Mutations in a minibinder modelled against Bacillota MutT

The N-terminal methionine of the target, DNA mismatch repair protein MutT from Bacillota, offers a flexible, hydrophobic side chain in a site rich in polar residues. A 94-residue minibinder is modelled against this site. All structures and binding changes described here are computed predictions, not laboratory measurements.

Target sequence: MLKYNLCYIKQGNQVLLLNRDYPGWMGCWNGVGGKLEPNESPRESMLREIQEETGLLHIDLRFKGLKTWSKADATGIGGLYLYVGFLPEHYVYPTPKRMEEGILDWKDLGWILHRDNLGVADNLPNSLRVAFADPRCYDHHSVFEGNRMIHESMTEIKPQLENDLIQRNEYLSKYRNRLL

Starting binder sequence: MKDKEIKKILALVADINAKPLEKILKGDDVKLTKKELKALKKKAKMAIKILEEDIEELDEEEDKEYIKMYKKVVKVLKELVKRIEETGSAKVVN

Predicted complex (target, then binder):
């Protein structure tokens, strides 16, 4: 089952990223998000995490798919629900901003996508670029050997996988029967 | 059943005939055809299996609230399946 969410919030050519005091998921700078509560849909959880971490309300939130991961030497899969959000260009949200878990800052898209950037999570640049450029939903799958990503793939999925328990389980079952 | 509890169940399984399920959980009179009852039962059984498998993957200490909520949803779905099988109706009897 998927227990996490992540959102890339964009304003103009900048993306709001969070550098957590503890290593979170994938590295230093990453999207906002966290763990789903058991009584929340993925969208309800994403809106709550955005409000708690940034204070932003009424954001235009769009489901963009899944980020999933597996380990080459183990069974099972982890993953998260991926969202994008948009702020109007005239909206003022000053950064850097200290919050309980770390520091929020607007980062230029060019800086984020630079191939030599070691300051962002390993699998962030590809999923972020596609999430803003493509109207479709994808599963971005990463395979790890230890802490190293050794394989990455992208599969188009139906938007219904956001909330459809049965269809989502059927899709994810392909990972349960596969060793890499 | 209280509205808060219904909302929690629907957040997890709203895809299972969401409109009729919400009304059934509220205790409303819901007219379902024999075909619709069969489809509802089938989807409920599929969801029960998925949720029971998810419970087995959860950590008993770190995921206590997930396990508690999932077990509650499974119980509600099992009672629904039992009512359909025994009475041919989804109607809740108090």
């Amino acid at each position: 089952m998927l227990k996490y969410n992540l959102c890339y919030i964009k304003q103009g050519n900048q993306v709001l990223l969070l550098n957590r005091d503890y290593p979170g998921w994938m590295g230093c700078w990453n999207g906002v998000g966290g763990k789903l509560e058991p009584n929340e849909s993925p969208r309800e959880s994403m809106l709550r995490e955005i409000q708690e971490e940034t204070g932003l309300l009424h954001i235009d939130l769009r489901f963009k798919g899944l980020k999933t991961w597996s380990k080459a030497d183990a069974t099972g899969i982890g993953g998260l629900y991926l969202y994008v959000g948009f702020l109007p260009e005239h909206y003022v949200y000053p950064t850097p901003k200290r919050m309980e878990e770390g520091i929020l800052d607007w980062k230029d898209l060019g800086w984020i996508l630079h191939r030599d950037n070691l300051g962002v999570a390993d699998n962030l640049p590809n999923s972020l670029r596609v999430a803003f450029a493509d109207p479709r939903c994808y599963d971005h799958h990463s395979v790890f050997e230890g802490n190293r990503m050794i394989h990455e793939s992208m599969t188009e999925i139906k938007p219904q996988l956001e909330n459809d328990l049965i269809q989502r389980n059927e899709y994810l079952s392909k990972y349960r029967n596969r060793l890499l | 059943m209280k509205d808060k509890e219904i909302k929690k169940i629907l957040a997890l399984v709203a895809d299972i005939n969401a409109k009729p399920l919400e009304k059934i959980l509220k205790g409303d009179d819901v007219k379902l055809t024999k075909k619709e009852l069969k489809a509802l039962k089938k989807k409920a059984k599929m969801a029960i299996k998925i949720l029971e498998e998810d419970i087995e993957e959860l950590d008993e200490e770190e995921d206590k609230e997930y396990i508690k909520m999932y077990k509650k949803v499974v119980k509600v779905l099992k009672e629904l399946v039992k009512r359909i099988e025994e009475t041919g109706s989804a109607k809740v009897v108090n």

In the starting model, binder helix 1 lies against target Asn39 and Glu40, part of a loop running from Leu36 to Ser41. Helix 3 covers a target helix bearing Leu165, Ile166 and Asn169, while helix 4 reaches from target Met1, Lys3 and Lys35 to Pro38. Each candidate is made from the running best and compared with it.

The first candidate carries A11N+M69F. Binder Ala11, in helix 1, rests on target Glu40, and binder Met69, in helix 4, on target Pro38. The predicted outcome for binding is a large improvement, and both mutations are carried forward. Asn11 hydrogen-bonds to the target's Asn39 backbone and to Glu44 while touching Glu40 and Ser41, and Phe69 covers target Pro38 and Asn39. Binder Asp15 also gains a hydrogen bond to the backbone of target Ile166. The new polar bonds and the aromatic ring against proline may both help, but their contributions cannot be separated.

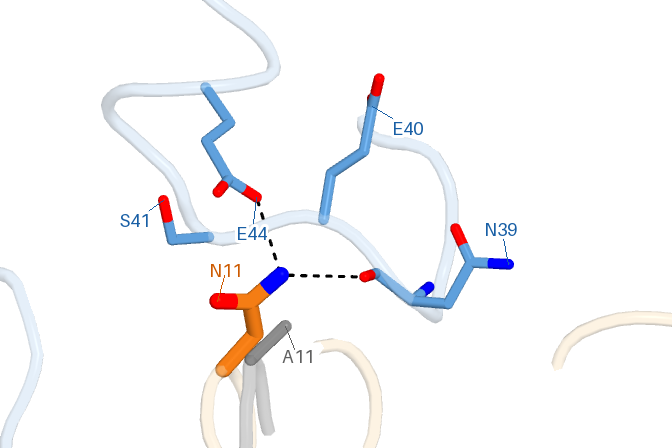
A11N with target Asn39, Glu40, Ser41 and Glu44, showing the old side chain in gray, the new one in orange and target residues in blue. Each close-up shows one of several predicted models, with close polar atoms joined by dashes; a bond that most other predictions lack is treated as absent in the text.

In A47G+I50V+F69E, binder Ala47 in helix 3 initially grazes target Leu165, binder Ile50 sits against target Leu165, Ile166 and Asn169, and binder Phe69 covers target Pro38 and Asn39. Once these mutations are in the sequence, predicted affinity is lower, and the running best stands. Val50 no longer reaches target Ile166, Gly47 makes only marginal contact, and Glu69 places a charge against the residues the ring covered. Reduced hydrophobic packing and a helix loosened by glycine are plausible causes.

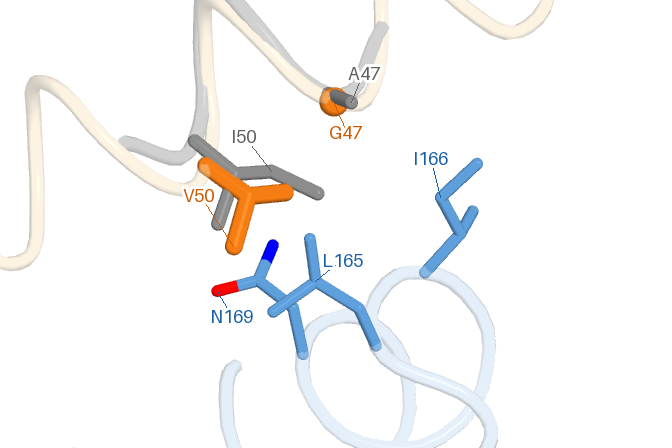
I50V and A47G with target Leu165, Ile166 and Asn169.

The next candidate is D15K+K43E+I50L. Binder Asp15, in a loop, touches target Leu165 and the like-charged Asp164 and bonds to the Ile166 backbone. In binder helix 3, Lys43 leans on target Ile166, and Ile50 on target Leu165, Ile166 and Asn169. The computed effect on binding is strongly detrimental, and the candidate is dropped. The binder can no longer be placed reliably, so there are no contacts from which to explain the result.

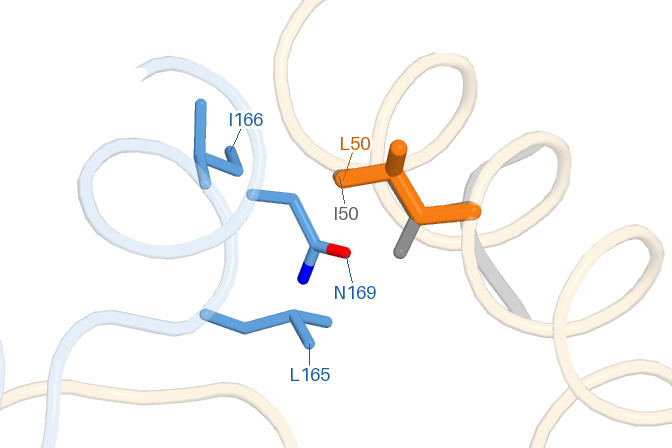
I50L with target Leu165, Ile166 and Asn169.

N11R replaces the binder asparagine that links the target's Asn39 backbone and Glu44. This mutation decreases the binder's predicted affinity and is not kept. Arg11 forms a salt bridge with target Glu44 and still touches Glu40, but gives up the backbone bond and the Ser41 contact. An added charge pair apparently does not make up for the fit of a short amide against this loop.

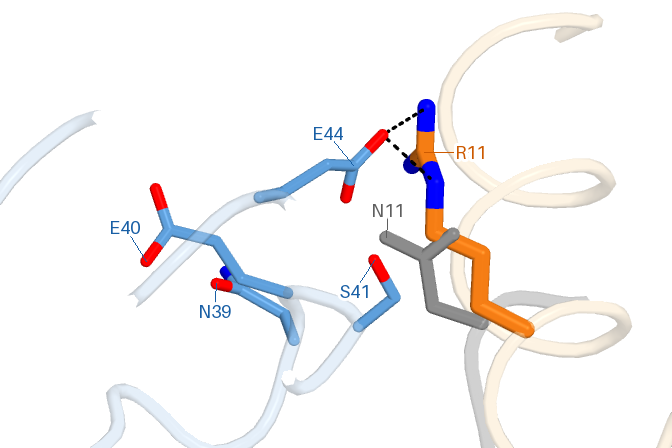
N11R with target Asn39, Glu40, Ser41 and Glu44.

N11W+L58W alters the same hydrogen-bonding asparagine along with binder Leu58, a loop residue resting on target Met1. Introducing the pair sharply lowers modelled affinity, so the running best stays. Trp11 spreads over target Asn39 through Pro42 without either hydrogen bond. Trp58 touches target Met1 and Lys3, while binder Asp54, Tyr66 and Tyr70 all lose Met1. The bulky rings may disturb the fit in both regions.

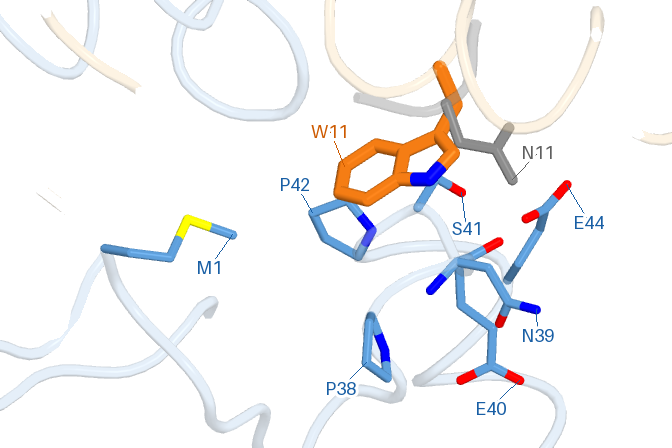
N11W with target Met1, Pro38, Asn39, Glu40, Ser41, Pro42 and Glu44.

A14G removes the methyl group of binder Ala14, a loop residue with no consistent target contact. According to the prediction, it makes the binder better at holding the target, and it joins the running best. Gly14 has no consistent contact either, and binder Asp15 loses its bond to the target's Ile166 backbone. The contacts do not explain the gain, though glycine may let the loop adopt a less strained shape.

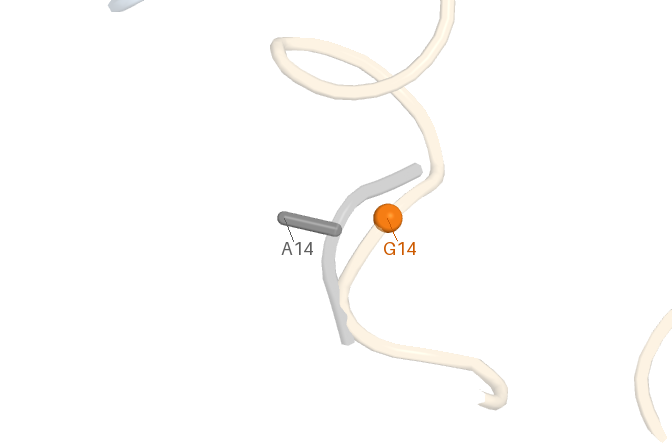
A14G, with no target residue near enough to be drawn.

A47Y+D54I+Y70W changes binder Ala47, which brushes target Leu165, and binder Asp54 in helix 3 and Tyr70 in helix 4, which both touch target Met1. The predicted outcome is a large decline in binding, and the mutations are discarded. The binder now sits differently, with Ile54 on target Arg98 and Trp70 on target Met26. Tyr47 meets target Trp29, Pro96 and Ile103 and hydrogen-bonds to Asp105. The move suggests that the new side chains, taken together, suit the original site poorly.

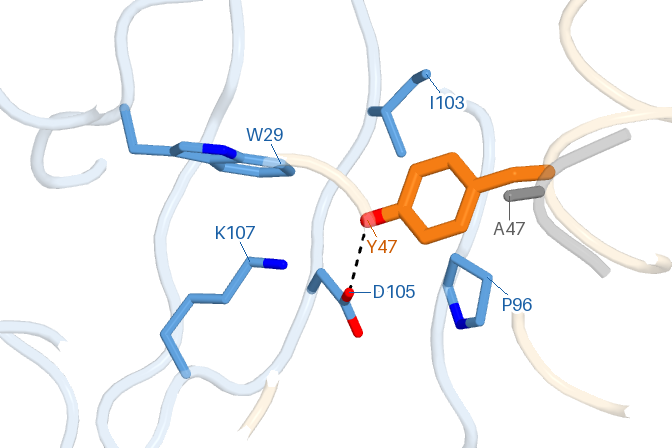
A47Y, with the old binder laid onto the new pose, beside target Trp29, Pro96, Ile103, Asp105 and Lys107.

N11Q+L12V lengthens the binder amide bonded to target Asn39 and Glu44, and shortens its helix 1 neighbor Leu12, which skims target Leu165. With both in the sequence, affinity is expected to be much lower, and neither is kept. Gln11 retains target Glu44 and Ser41 but loses Glu40 and the Asn39 backbone bond. Val12 makes only glancing contacts, and a salt bridge between binder Lys7 and target Glu44 disappears. Glutamine may be too long to make both hydrogen bonds, although valine, which favors helices less than leucine does, could share responsibility.

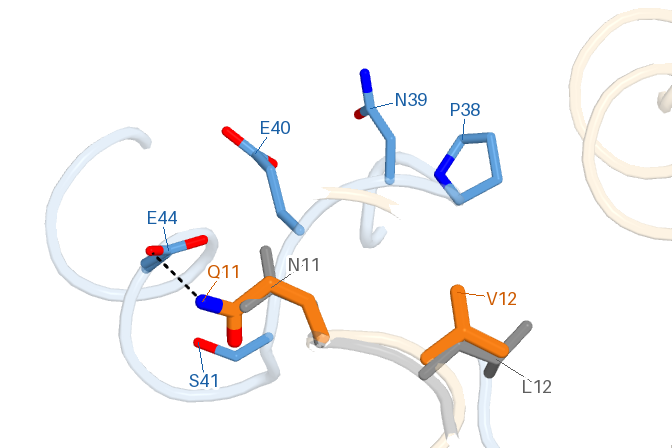
N11Q and L12V with target Pro38, Asn39, Glu40, Ser41 and Glu44.

In K8S+I16P+K43R, binder Lys8 in helix 1 starts against target Asn39, while the binder's loop residue Ile16 and helix 3 residue Lys43 both touch target Ile166. The computed effect on binding is favorable, and this candidate becomes the running best. Ser8 keeps target Asn39, and Pro16 meets target Asp164 as binder Asp15 leaves it. Arg43 keeps target Ile166 and adds a salt bridge to Asp164. Giving that acid a positive partner in place of a negative neighbor is a likely benefit, but none of these mutations is tested alone.

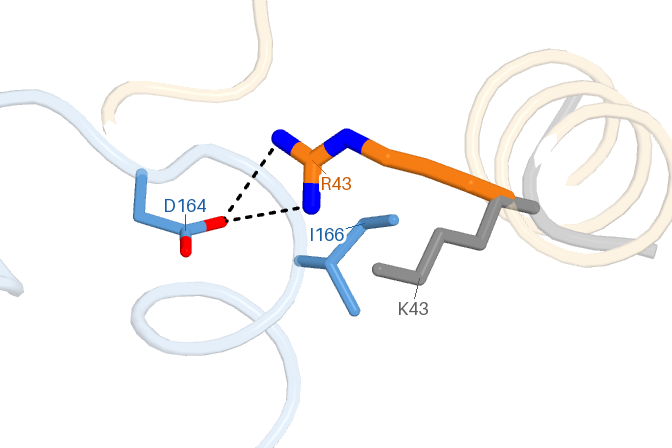
K43R with target Asp164 and Ile166.

I50W enlarges the binder side chain lying across target Leu165, Ile166 and Asn169. The mutation decreases predicted affinity and is set aside. Trp50 lies farther along the target helix, on Asn169, Glu170 and Ser173, and binder Pro16 loses target Asp164. The ring seems too large for the space isoleucine fills, and trades hydrophobic partners for polar ones.

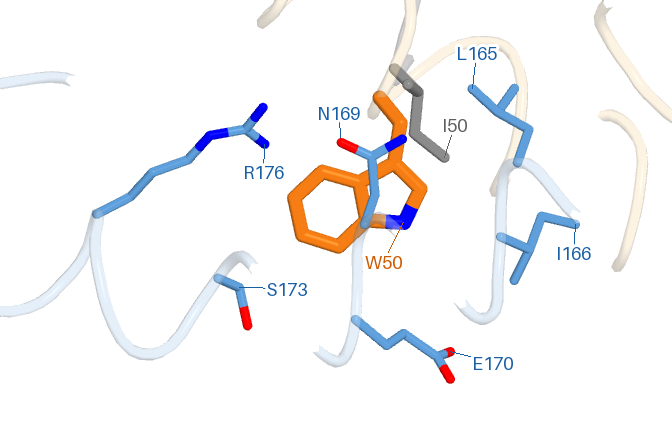
I50W with target Leu165, Ile166, Asn169, Glu170, Ser173 and Arg176.

S8V+Y70L replaces binder Ser8, beside target Asn39, and binder Tyr70, against target Met1. Introducing them greatly lowers modelled affinity, leaving the running best in place. Both new residues keep those partners, but binder Asn11 loses its hydrogen bonds and binder Pro16 leaves target Asp164. Branched valine may shift helix 1, or removing the tyrosine ring may change how the binder is seated.

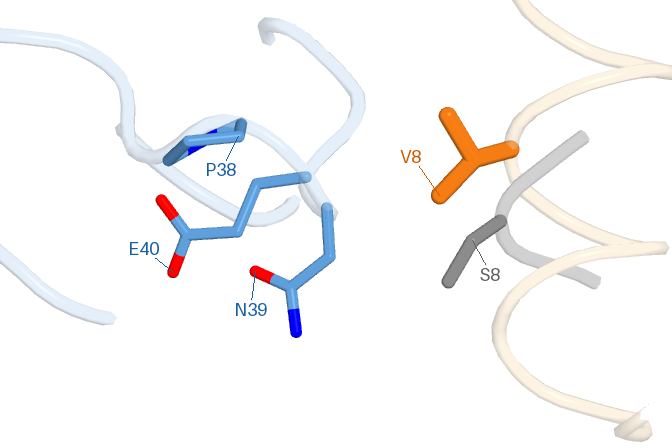
S8V with target Pro38, Asn39 and Glu40.

L58F exchanges the binder loop leucine on target Met1 for an aromatic residue. According to the prediction, the binder is about as good at holding the target as before, and Leu58 is retained. Phe58 touches target Lys3 as well as Met1, but the extra contact appears to add little.

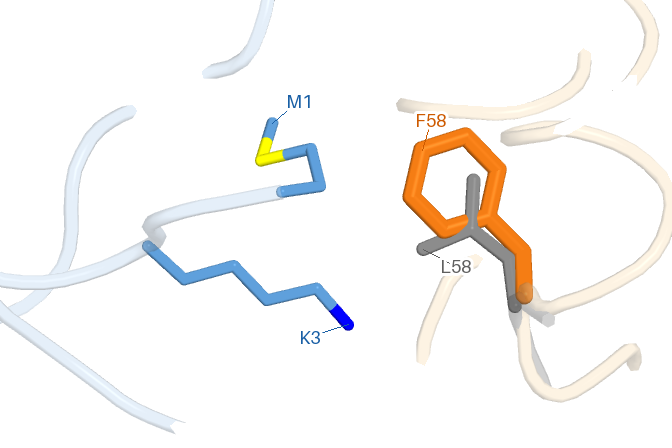
L58F with target Met1 and Lys3.

S8Y+D63Q changes binder Ser8, next to target Asn39, and binder Asp63 in helix 4, which forms salt bridges with target Lys3 and Lys35. The predicted outcome for binding is a steep decline, and the pair is rejected. No dependable arrangement of the complex emerges. Neutral glutamine cannot form the salt bridges, and tyrosine might crowd the target loop, so either could be responsible.

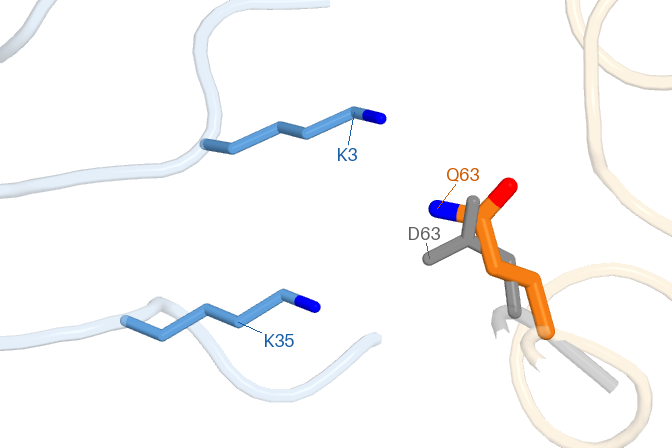
D63Q with target Lys3 and Lys35.

N11T+L58V puts beta-branched residues in place of binder Asn11, bonded to target Asn39 and Glu44, and binder Leu58, on target Met1. Once they are present, predicted affinity is lower, and the running best is unchanged. Val58 still reaches Met1, but Thr11 touches only target Ser41. Binder Ser8 and Pro16 also lose their partners. The missing hydrogen bonds are a plausible cause, though an effect of Val58 cannot be excluded.

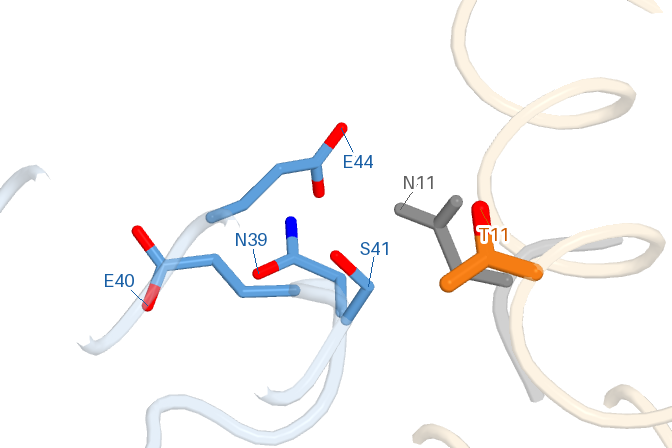
N11T with target Asn39, Glu40, Ser41 and Glu44.

N11H+F69I+Y70I replaces that same binder asparagine and the helix 4 rings of Phe69, on target Pro38 and Asn39, and Tyr70, on target Met1. The modelled effect on binding is strongly detrimental, and the set is not adopted. His11 touches target Glu40 and Ser41 without hydrogen bonds, Ile69 keeps only target Pro38, and Ile70 stays on Met1. Binder Ser8 and Pro16 again lose contact. Polar anchoring and aromatic packing probably suffer together.

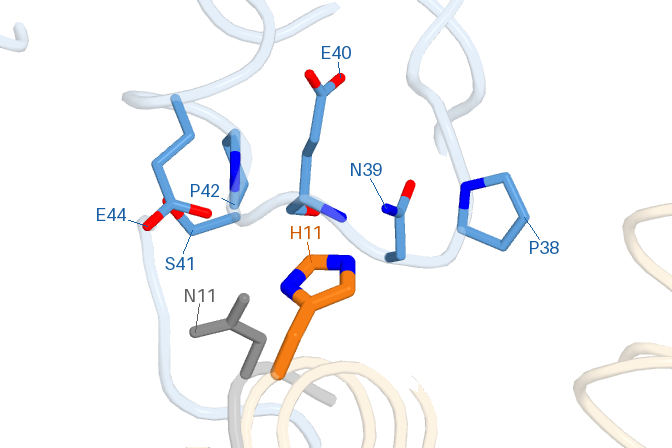
N11H with target Pro38, Asn39, Glu40, Ser41, Pro42 and Glu44.

N11L+M46E changes binder Asn11, the partner of target Asn39 and Glu44, and binder Met46, which lies in helix 3 against target Ile166. The pair decreases predicted affinity and is not carried forward. Leu11 touches only target Ser41, Glu46 remains on Ile166, and binder Pro16 loses target Asp164. Both substitutions look mismatched, with a hydrocarbon facing hydrogen-bonding groups and a charge facing a hydrophobic residue.

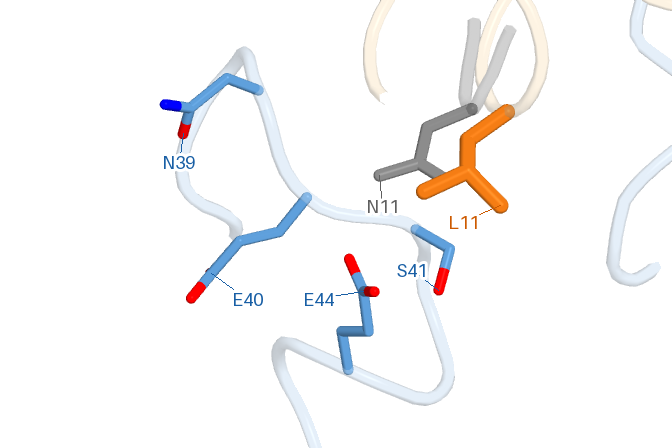
N11L with target Asn39, Glu40, Ser41 and Glu44.

The overall best design carries K8S+A11N+A14G+I16P+K43R+M69F. It is predicted to bind far better than the starting binder, and its interface is modelled with confidence.

Final binder sequence: MKDKEIKSILNLVGDPNAKPLEKILKGDDVKLTKKELKALKKRAKMAIKILEEDIEELDEEEDKEYIKFYKKVVKVLKELVKRIEETGSAKVVN

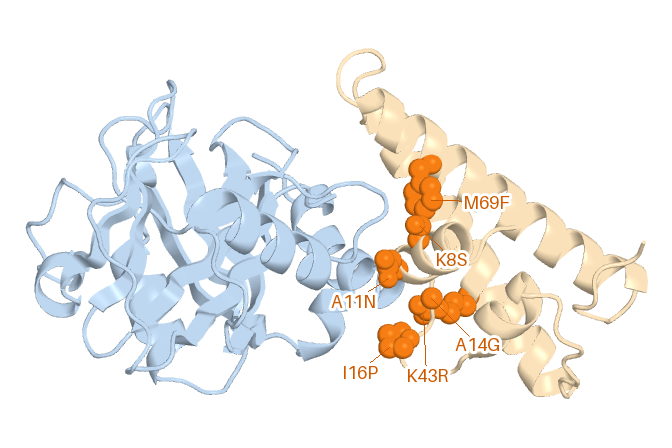
The whole final complex, with the target in pale blue, the binder in pale orange and side chains that differ from the start as orange spheres.

Against this target, the predictions favor asparagine at binder position 11, where a short amide bonds to both the target's Asn39 backbone and Glu44. Every candidate replacing it fares worse, although only arginine is tested alone. At target Leu165 and Ile166, they favor medium-sized hydrophobic side chains, as in binder Met46, Ile50 and Leu51, with binder Arg43 pairing with target Asp164. Ser8 in binder helix 1 and Gly14 and Pro16 in the following loop accompany these, and of the retained mutations only A14G shows a benefit in isolation.

In helix 4, the favored binder sets an acid, Asp63, against target Lys3 and Lys35, and the aromatic Tyr66, Phe69 and Tyr70 across target Met1 and Pro38, though the evidence here comes from modelled contacts and combined mutations. Binder position 58 accepts leucine or phenylalanine about equally. The predictions disfavor tryptophan at position 50, and combinations that put acids at 43, 46 or 69, neutralize Asp63, replace Tyr70 or break the hydrogen bonds of Asn11.